The site on this DUF6968 domain-containing protein from Xanthomonadaceae posed a mixed chemical problem. A nanobody had to satisfy exposed strand backbone, cover a hydrophobic helical face, and accommodate the acids and lysines bordering both. All structures and effects on binding described here were inferred by computation, not observed.

Target sequence: MTERIAERSLQYAVRGGGQRKDLVIRIFSPFIVPVGSVNFEVDGVVAGCRWELEGLPEKVSDTTYGADSVQALQLAANIDGVLAALRDKYDFYFRSGEPYFED

Starting nanobody: QVQLQESGGGLVQAGGSLRLSCAASRSIFKYSNTNWYRQPPGMQRELVATIQRGGFTFYADSVKGRFTISRDRARNTVYLQMNSLKPEDTGVYYCNAALGSDTADSDLAYWGQGTQVTVSS

Co-folded model of the target and the binder:
């Protein structure tokens, strides 16, 4: 069972000046992938790390895999790239009100 | 909007090779999971290969050892190298980019229009 280990609270708005809403990013404890639990062959140990964005109209979450729990965690925690890709639809803000991305 | 465009399909004899390309209109592949699906004639679309944003790759059992997914971040392109092709590999191949496993059926997933691969015996 994985537990939440990290969280970041932001806000977002639909591009074009929508009302600001809460967004929460969650990262969960890394785990060792059980044998036979994935749809790919593993050669040795593989780790997974779940992350999610809560608050968007769409469900955005995944399990990111790596060669060990450190790598899986590092990859899962790199959420700025995911948020950057979502800028086609949304603007993101710190809870202070400042823009999350500097443009 | 992100646009995905597949290319490299065509007619090939069994045992031959093709290299499919999926070009993105802007840099998204380092932030998304990229999938190749195929739809054989008269059948449902099926997952063929995945490259996660972190580089980890997955393959369907039917293509392991014959197909290789890869990514060129500088060219904003993902490739599917298809070797030792069989008539059973015939179908329309689709490129899909998604930010997470749960986004495939939402506005956050991007699909190309597909490229036909025909493998003759």
């Amino acid at each position: 069972m994985t537990e939440r280990i990290a969280e970041r609270s932001l806000q977002y708005a639909v591009r074009g000046g929508g009302q600001r809403k809460d967004l929460v990013i969650r990262i969960f404890s890394p785990f060792i992938v059980p044998v036979g639990s994935v749809n790919f062959e593993v050669d040795g140990v593989v780790a997974g790390c779940r992350w999610e964005l809560e608050g968007l109209p769409e469900k955005v979450s995944d399990t990111t895999y790596g060669a060990d729990s450190v790598q899986a965690l590092q990859l899962a925690a790199n959420i700025d790239g995911v948020l950057a890709a979502l800028r086609d639809k949304y603007d993101f803000y710190f809870r202070s009100g400042e823009p999350y991305f500097e443009d | 909007q992100v646009q995905l465009q597949e290319s490299g399909g065509g007619l090939v004899q069994a045992g031959g090779s093709l290299r499919l390309s999926c070009a993105a209109s802007r840099s998204i592949f380092k932030y998304s999971n990229t999938n190749w699906y195929r739809q054989p004639p008269g059948m449902q679309r099926e997952l063929v290969a995945t490259i996660q944003r972190g580089g980890f790759t997955f393959y369907a059992d039917s293509v392991k050892g014959r197909f290789t997914i890869s990514r060129d971040r500088a060219r904003n392109t993902v490739y599917l190298q298809m070797n030792s092709l069989k008539p059973e590999d015939t179908g329309v191949y689709y490129c899909n980019a998604a930010l997470g496993s749960d986004t495939a059926d939402s506005d956050l997933a991007y699909w190309g229009q597909g490229t036909q691969v025909t493998v003759s015996s």

Residues were numbered sequentially along each chain, not by an antibody scheme. At the start, the binder's CDR3 paired with the target strand at S61, CDR2 lay against target Y65, and CDR1 reached target D62 and D88. Each mutant was built on and compared with the best design so far, called the reference.

## Mutant 1: N33A, F58L

N33A with F58L was predicted to impair binding and was dropped. In CDR1, alanine gave up the hydrogen bond to target D62, and binder S101 also lost a bond to that acid. In CDR2, leucine kept target Y65 but exchanged F40 for V38. Either substitution could have been responsible.

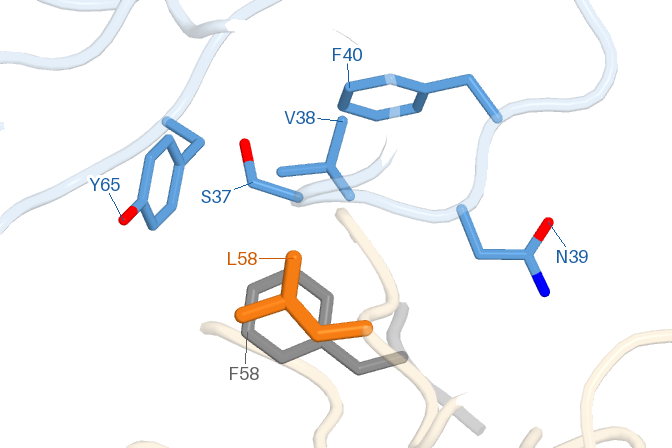
F58L near target V38, F40 and Y65, with the old side chain gray, the new one orange and target residues blue. Here and below, any dashes link polar atoms that lie close in one sampled model; the text follows the consensus of the predictions, so the two can differ.

## Mutant 2: G54E, D102E

The pair G54E and D102E ranked far lower. In the reference, G54 of CDR2 grazed target L75, while D102 of CDR3 formed a salt bridge with target K59 and a hydrogen bond with S61. The mutant could not be placed reliably, leaving no new contacts to interpret.

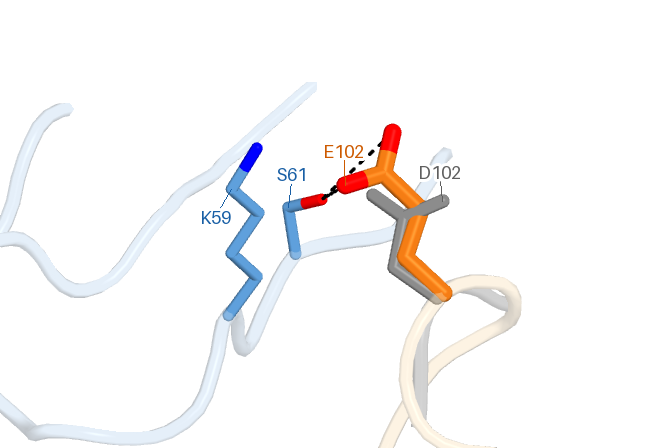
D102E beside target K59 and S61.

## Mutant 3: S32P, S101E

Combining S32P and S101E gave a better predicted binder, which became the reference. S32 in CDR1 had lacked a stable partner, whereas proline rested against target W51 and V82. E101 in CDR3 preserved the backbone pairing with target S61 but replaced hydrogen bonds to D62 with an uncomfortable approach of two acids. The added hydrophobic contact may have outweighed that repulsion, though neither substitution was tested alone.

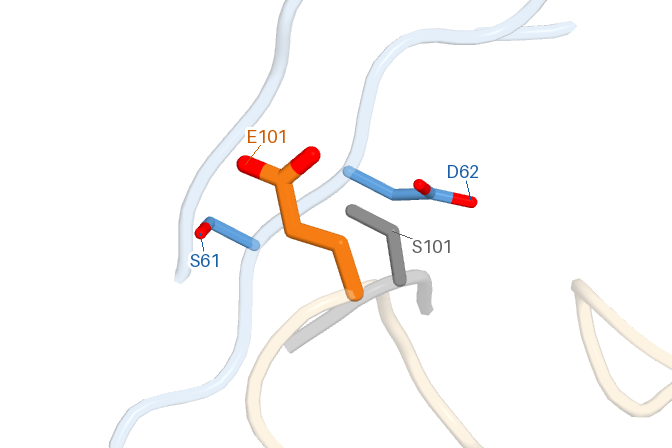
S101E beside target S61 and D62.

## Mutant 4: F56A, S106Q

F56A plus S106Q ranked about level, so the reference stood. Removing the CDR2 ring sacrificed packing around target V46 and left only a glancing contact with Y65. Position 106 in CDR3, previously unengaged, now lay against target E58 and K59 and hydrogen-bonded to the K59 backbone. A gain there plausibly offset the missing ring.

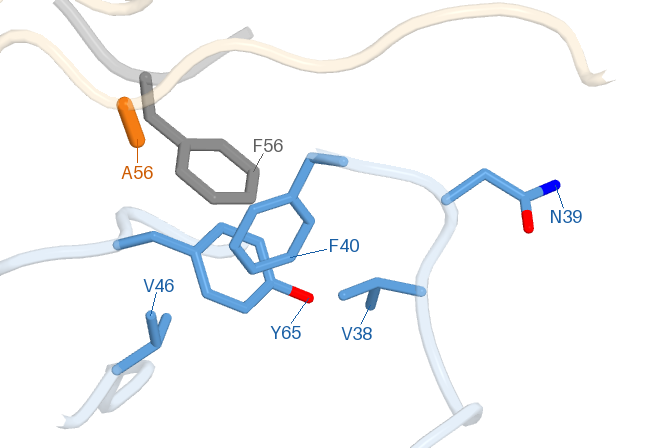
F56A near target F40, V46 and Y65.

## Mutant 5: L99M

L99M was predicted to improve binding and was carried forward. In the reference, this CDR3 leucine packed only against target L86; methionine reached V60 and A85 as well. Its longer, flexible chain probably fitted better between strand and helix. The gain came even though binder D107 lost its salt bridge to target K89.

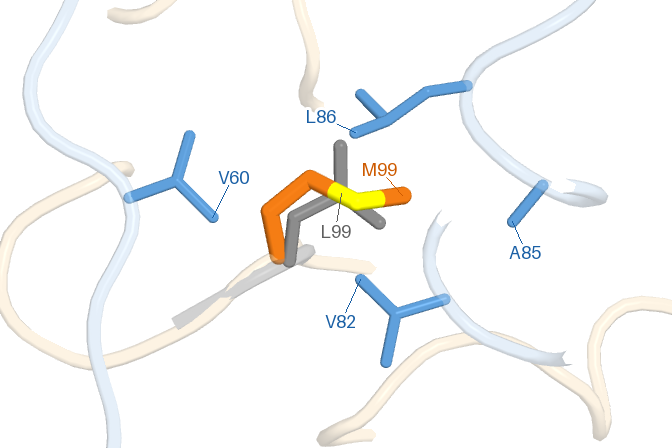
L99M among target V60, V82, A85 and L86.

## Mutant 6: E101K

E101K was far inferior by the score. A lysine beside target D62 looked attractive on charge alone, but it scarcely met that acid, and the backbone pairing with target S61 disappeared. Serine and glutamate had both supported the pairing, suggesting that it mattered more than complementary charge.

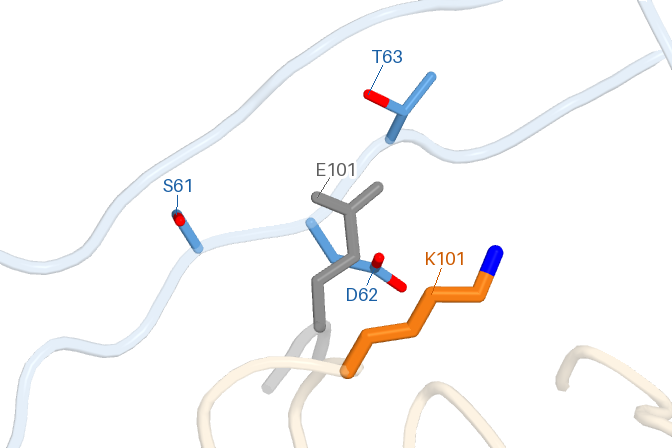
E101K alongside target S61, D62 and T63.

## Mutant 7: Y31R, L108D

Y31R and L108D together made a much poorer predicted binder. In CDR1, arginine traded packing on target A85 for a hydrogen bond to its backbone. L108 in CDR3 had covered target E58, L86 and K89; aspartate kept L86 and formed a salt bridge with K89, but brought negative charge near E58. Repulsion and the cost of partly burying a carboxylate may have contributed.

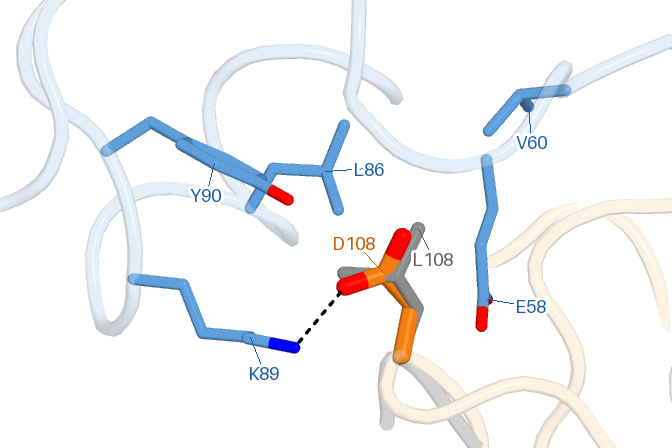
L108D among target E58, L86 and K89.

## Mutant 8: R26E, Y31L

With R26E and Y31L, both in CDR1, the design ranked lower. Reversing the charge at 26 abolished the salt bridge to target D88, while leucine still contacted target A85 as tyrosine had. The lost ion pair seemed the likelier cause.

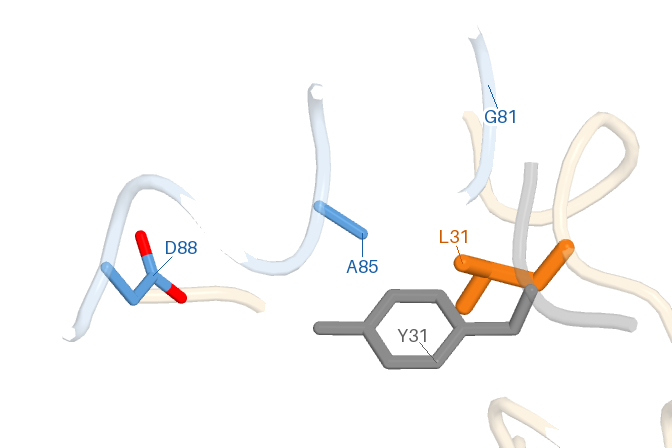
Y31L near target G81, A85 and D88.

## Mutant 9: M99W, E101K

M99W combined with E101K was predicted to impair binding severely. No trustworthy pose emerged to show what became of the packing on target V60, A85 and L86 or the pairing with S61. Tryptophan might have been too bulky, but E101K had already been very damaging alone.

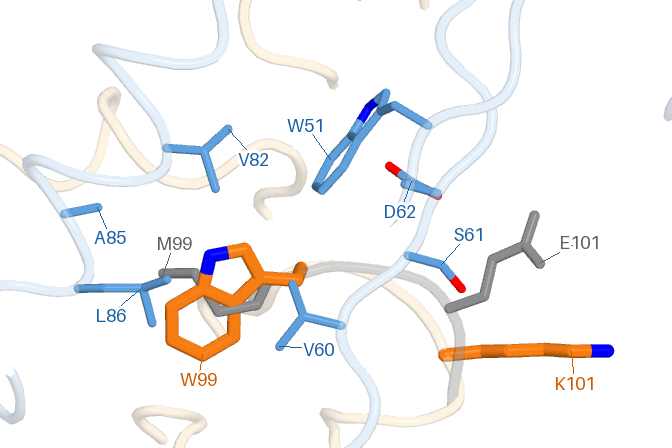
M99W and E101K laid onto the reference pose, near target V60, S61, D62 and L86.

## Mutant 10: F58G, G100E

The F58G, G100E mutant ranked far lower, and its position on the target was uncertain. Glycine at 58 removed a ring that had rested on target F40 and Y65. Glutamate added bulk and charge where G100 of CDR3 had skimmed target S61 and D62. Both were plausible liabilities.

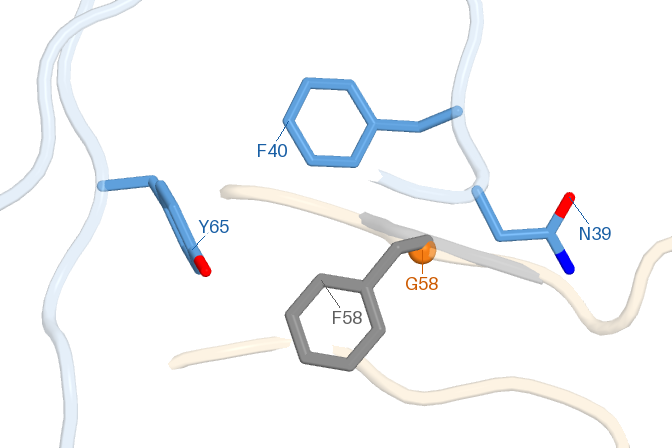
F58G laid onto the reference pose, near target N39, F40 and Y65.

## Mutant 11: D107E

D107E left predicted binding essentially unchanged and was not kept. This CDR3 residue gained hydrogen bonds from its backbone to target E58 and K89, yet remained an acid close to E58. The persisting repulsion may have limited any benefit.

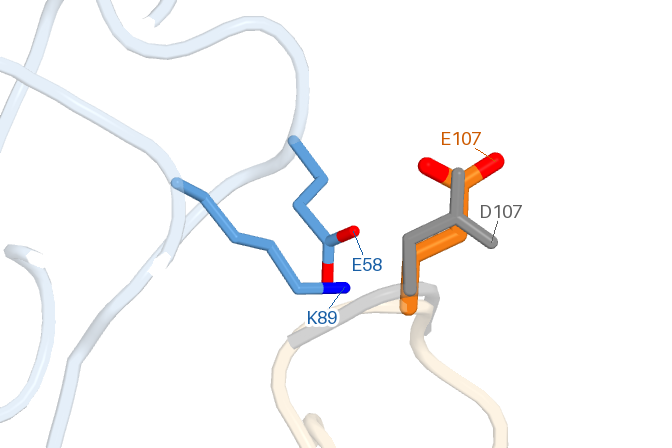
D107E beside target E58 and K89.

## Mutant 12: F56I

F56I produced a poorer predicted binder. Phenylalanine had spread across target V46, Y65, G66 and A67, whereas isoleucine reached only V42 and Y65. A flat ring apparently suited this surface better, consistent with S106Q having compensated for alanine earlier.

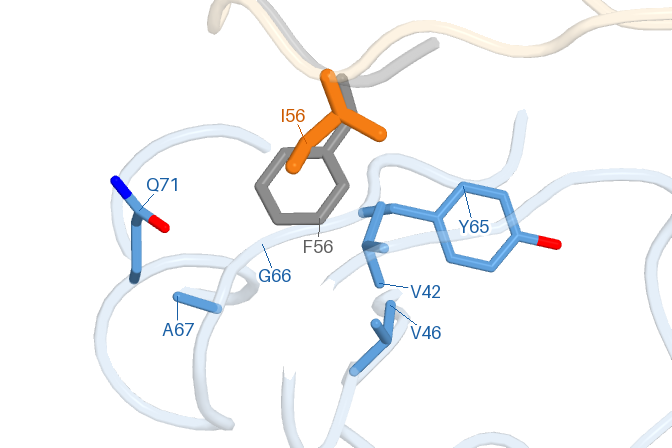
F56I near target V42, V46, Y65, G66 and A67.

## Mutant 13: R53G, D107L

R53G with D107L was markedly inferior by the score. Glycine erased the hydrogen bonds from this CDR2 arginine to the backbone of target L75 and N78, and binder R26 lost its bridge to target D88. Leucine removed the repulsion with target E58 and made a backbone hydrogen bond to K89, so suspicion fell mainly on R53G.

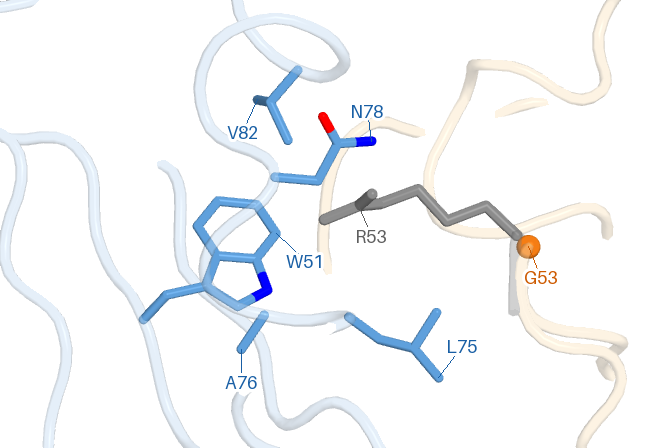
R53G near target W51, L75 and N78.

## Mutant 14: G54L

On its own, G54L ranked far lower and yielded no dependable pose. Both mutants that put a side chain here, next to target L75, had now behaved alike. The loop probably lacked room or needed a backbone conformation that favored glycine.

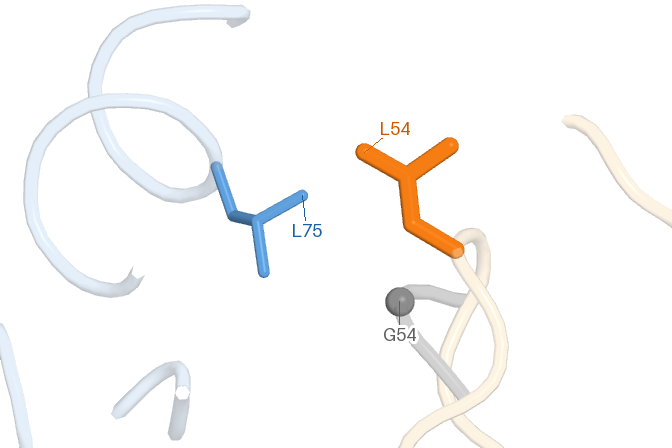
G54L beside target L75.

## Mutant 15: R26N, Y59F

R26N and Y59F were jointly predicted to impair binding. Asparagine, like glutamate before it, lost the salt bridge to target D88. In CDR2, position 59 lost its hydrogen bonds to target N39. Those had come from the binder's backbone, so removing the hydroxyl did not directly explain their loss.

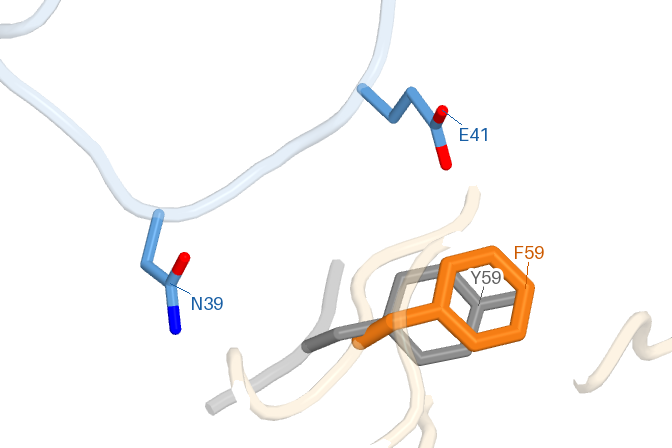
Y59F near target N39 and E41.

## Mutant 16: N33R, D107Q

N33R with D107Q ranked higher and became the reference. Arginine replaced a hydrogen bond to target D62 with packing and a salt bridge. Glutamine made the same backbone bonds to target E58 and K89 as glutamate had, without the negative charge. Both changes suited the nearby acids, although their contributions could not be separated.

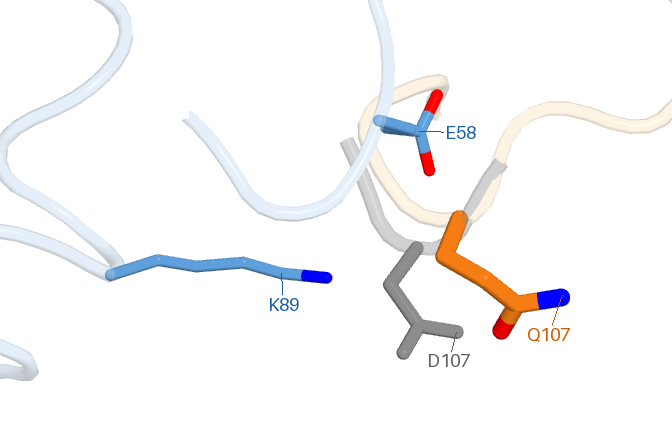
D107Q beside target E58 and K89.

## What the target favored

The best design carried S32P, N33R, L99M, S101E and D107Q. It ranked far higher than the start, with a confidently predicted interface.

Final sequence: QVQLQESGGGLVQAGGSLRLSCAASRSIFKYPRTNWYRQPPGMQRELVATIQRGGFTFYADSVKGRFTISRDRARNTVYLQMNSLKPEDTGVYYCNAAMGEDTADSQLAYWGQGTQVTVSS

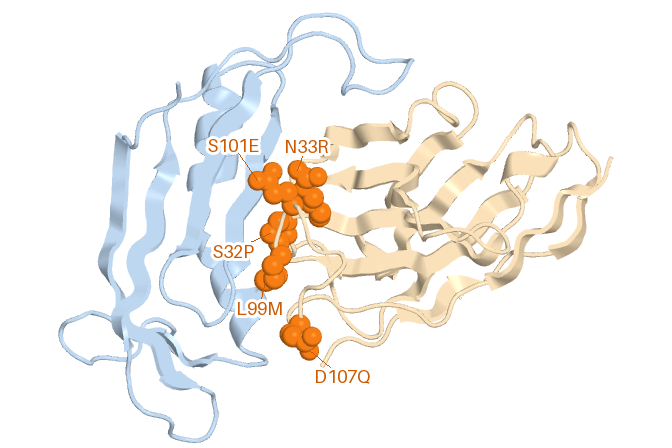
The final complex, with the target pale blue, the binder pale orange and side chains that differ from the start as orange spheres.

The predictions favored a binder whose residue 101 paired with the backbone of target S61, as serine and glutamate did. They favored methionine at 99 between target V60 and L86, and an aromatic ring at 56 over target Y65. Less directly, paired substitutions supported proline at 32, phenylalanine at 58 and leucine at 108 for packing, and a neutral residue at 107 near target E58. Similar evidence supported arginines at 26 and 33 facing target D88 and D62, and at 53 reaching the backbone of target L75 and N78.

The predictions argued against lysine at 101, large side chains in place of G54 and, more tentatively, acids at 26, 100 or 108. Complementary charge appeared useful only where backbone pairing and hydrophobic packing survived.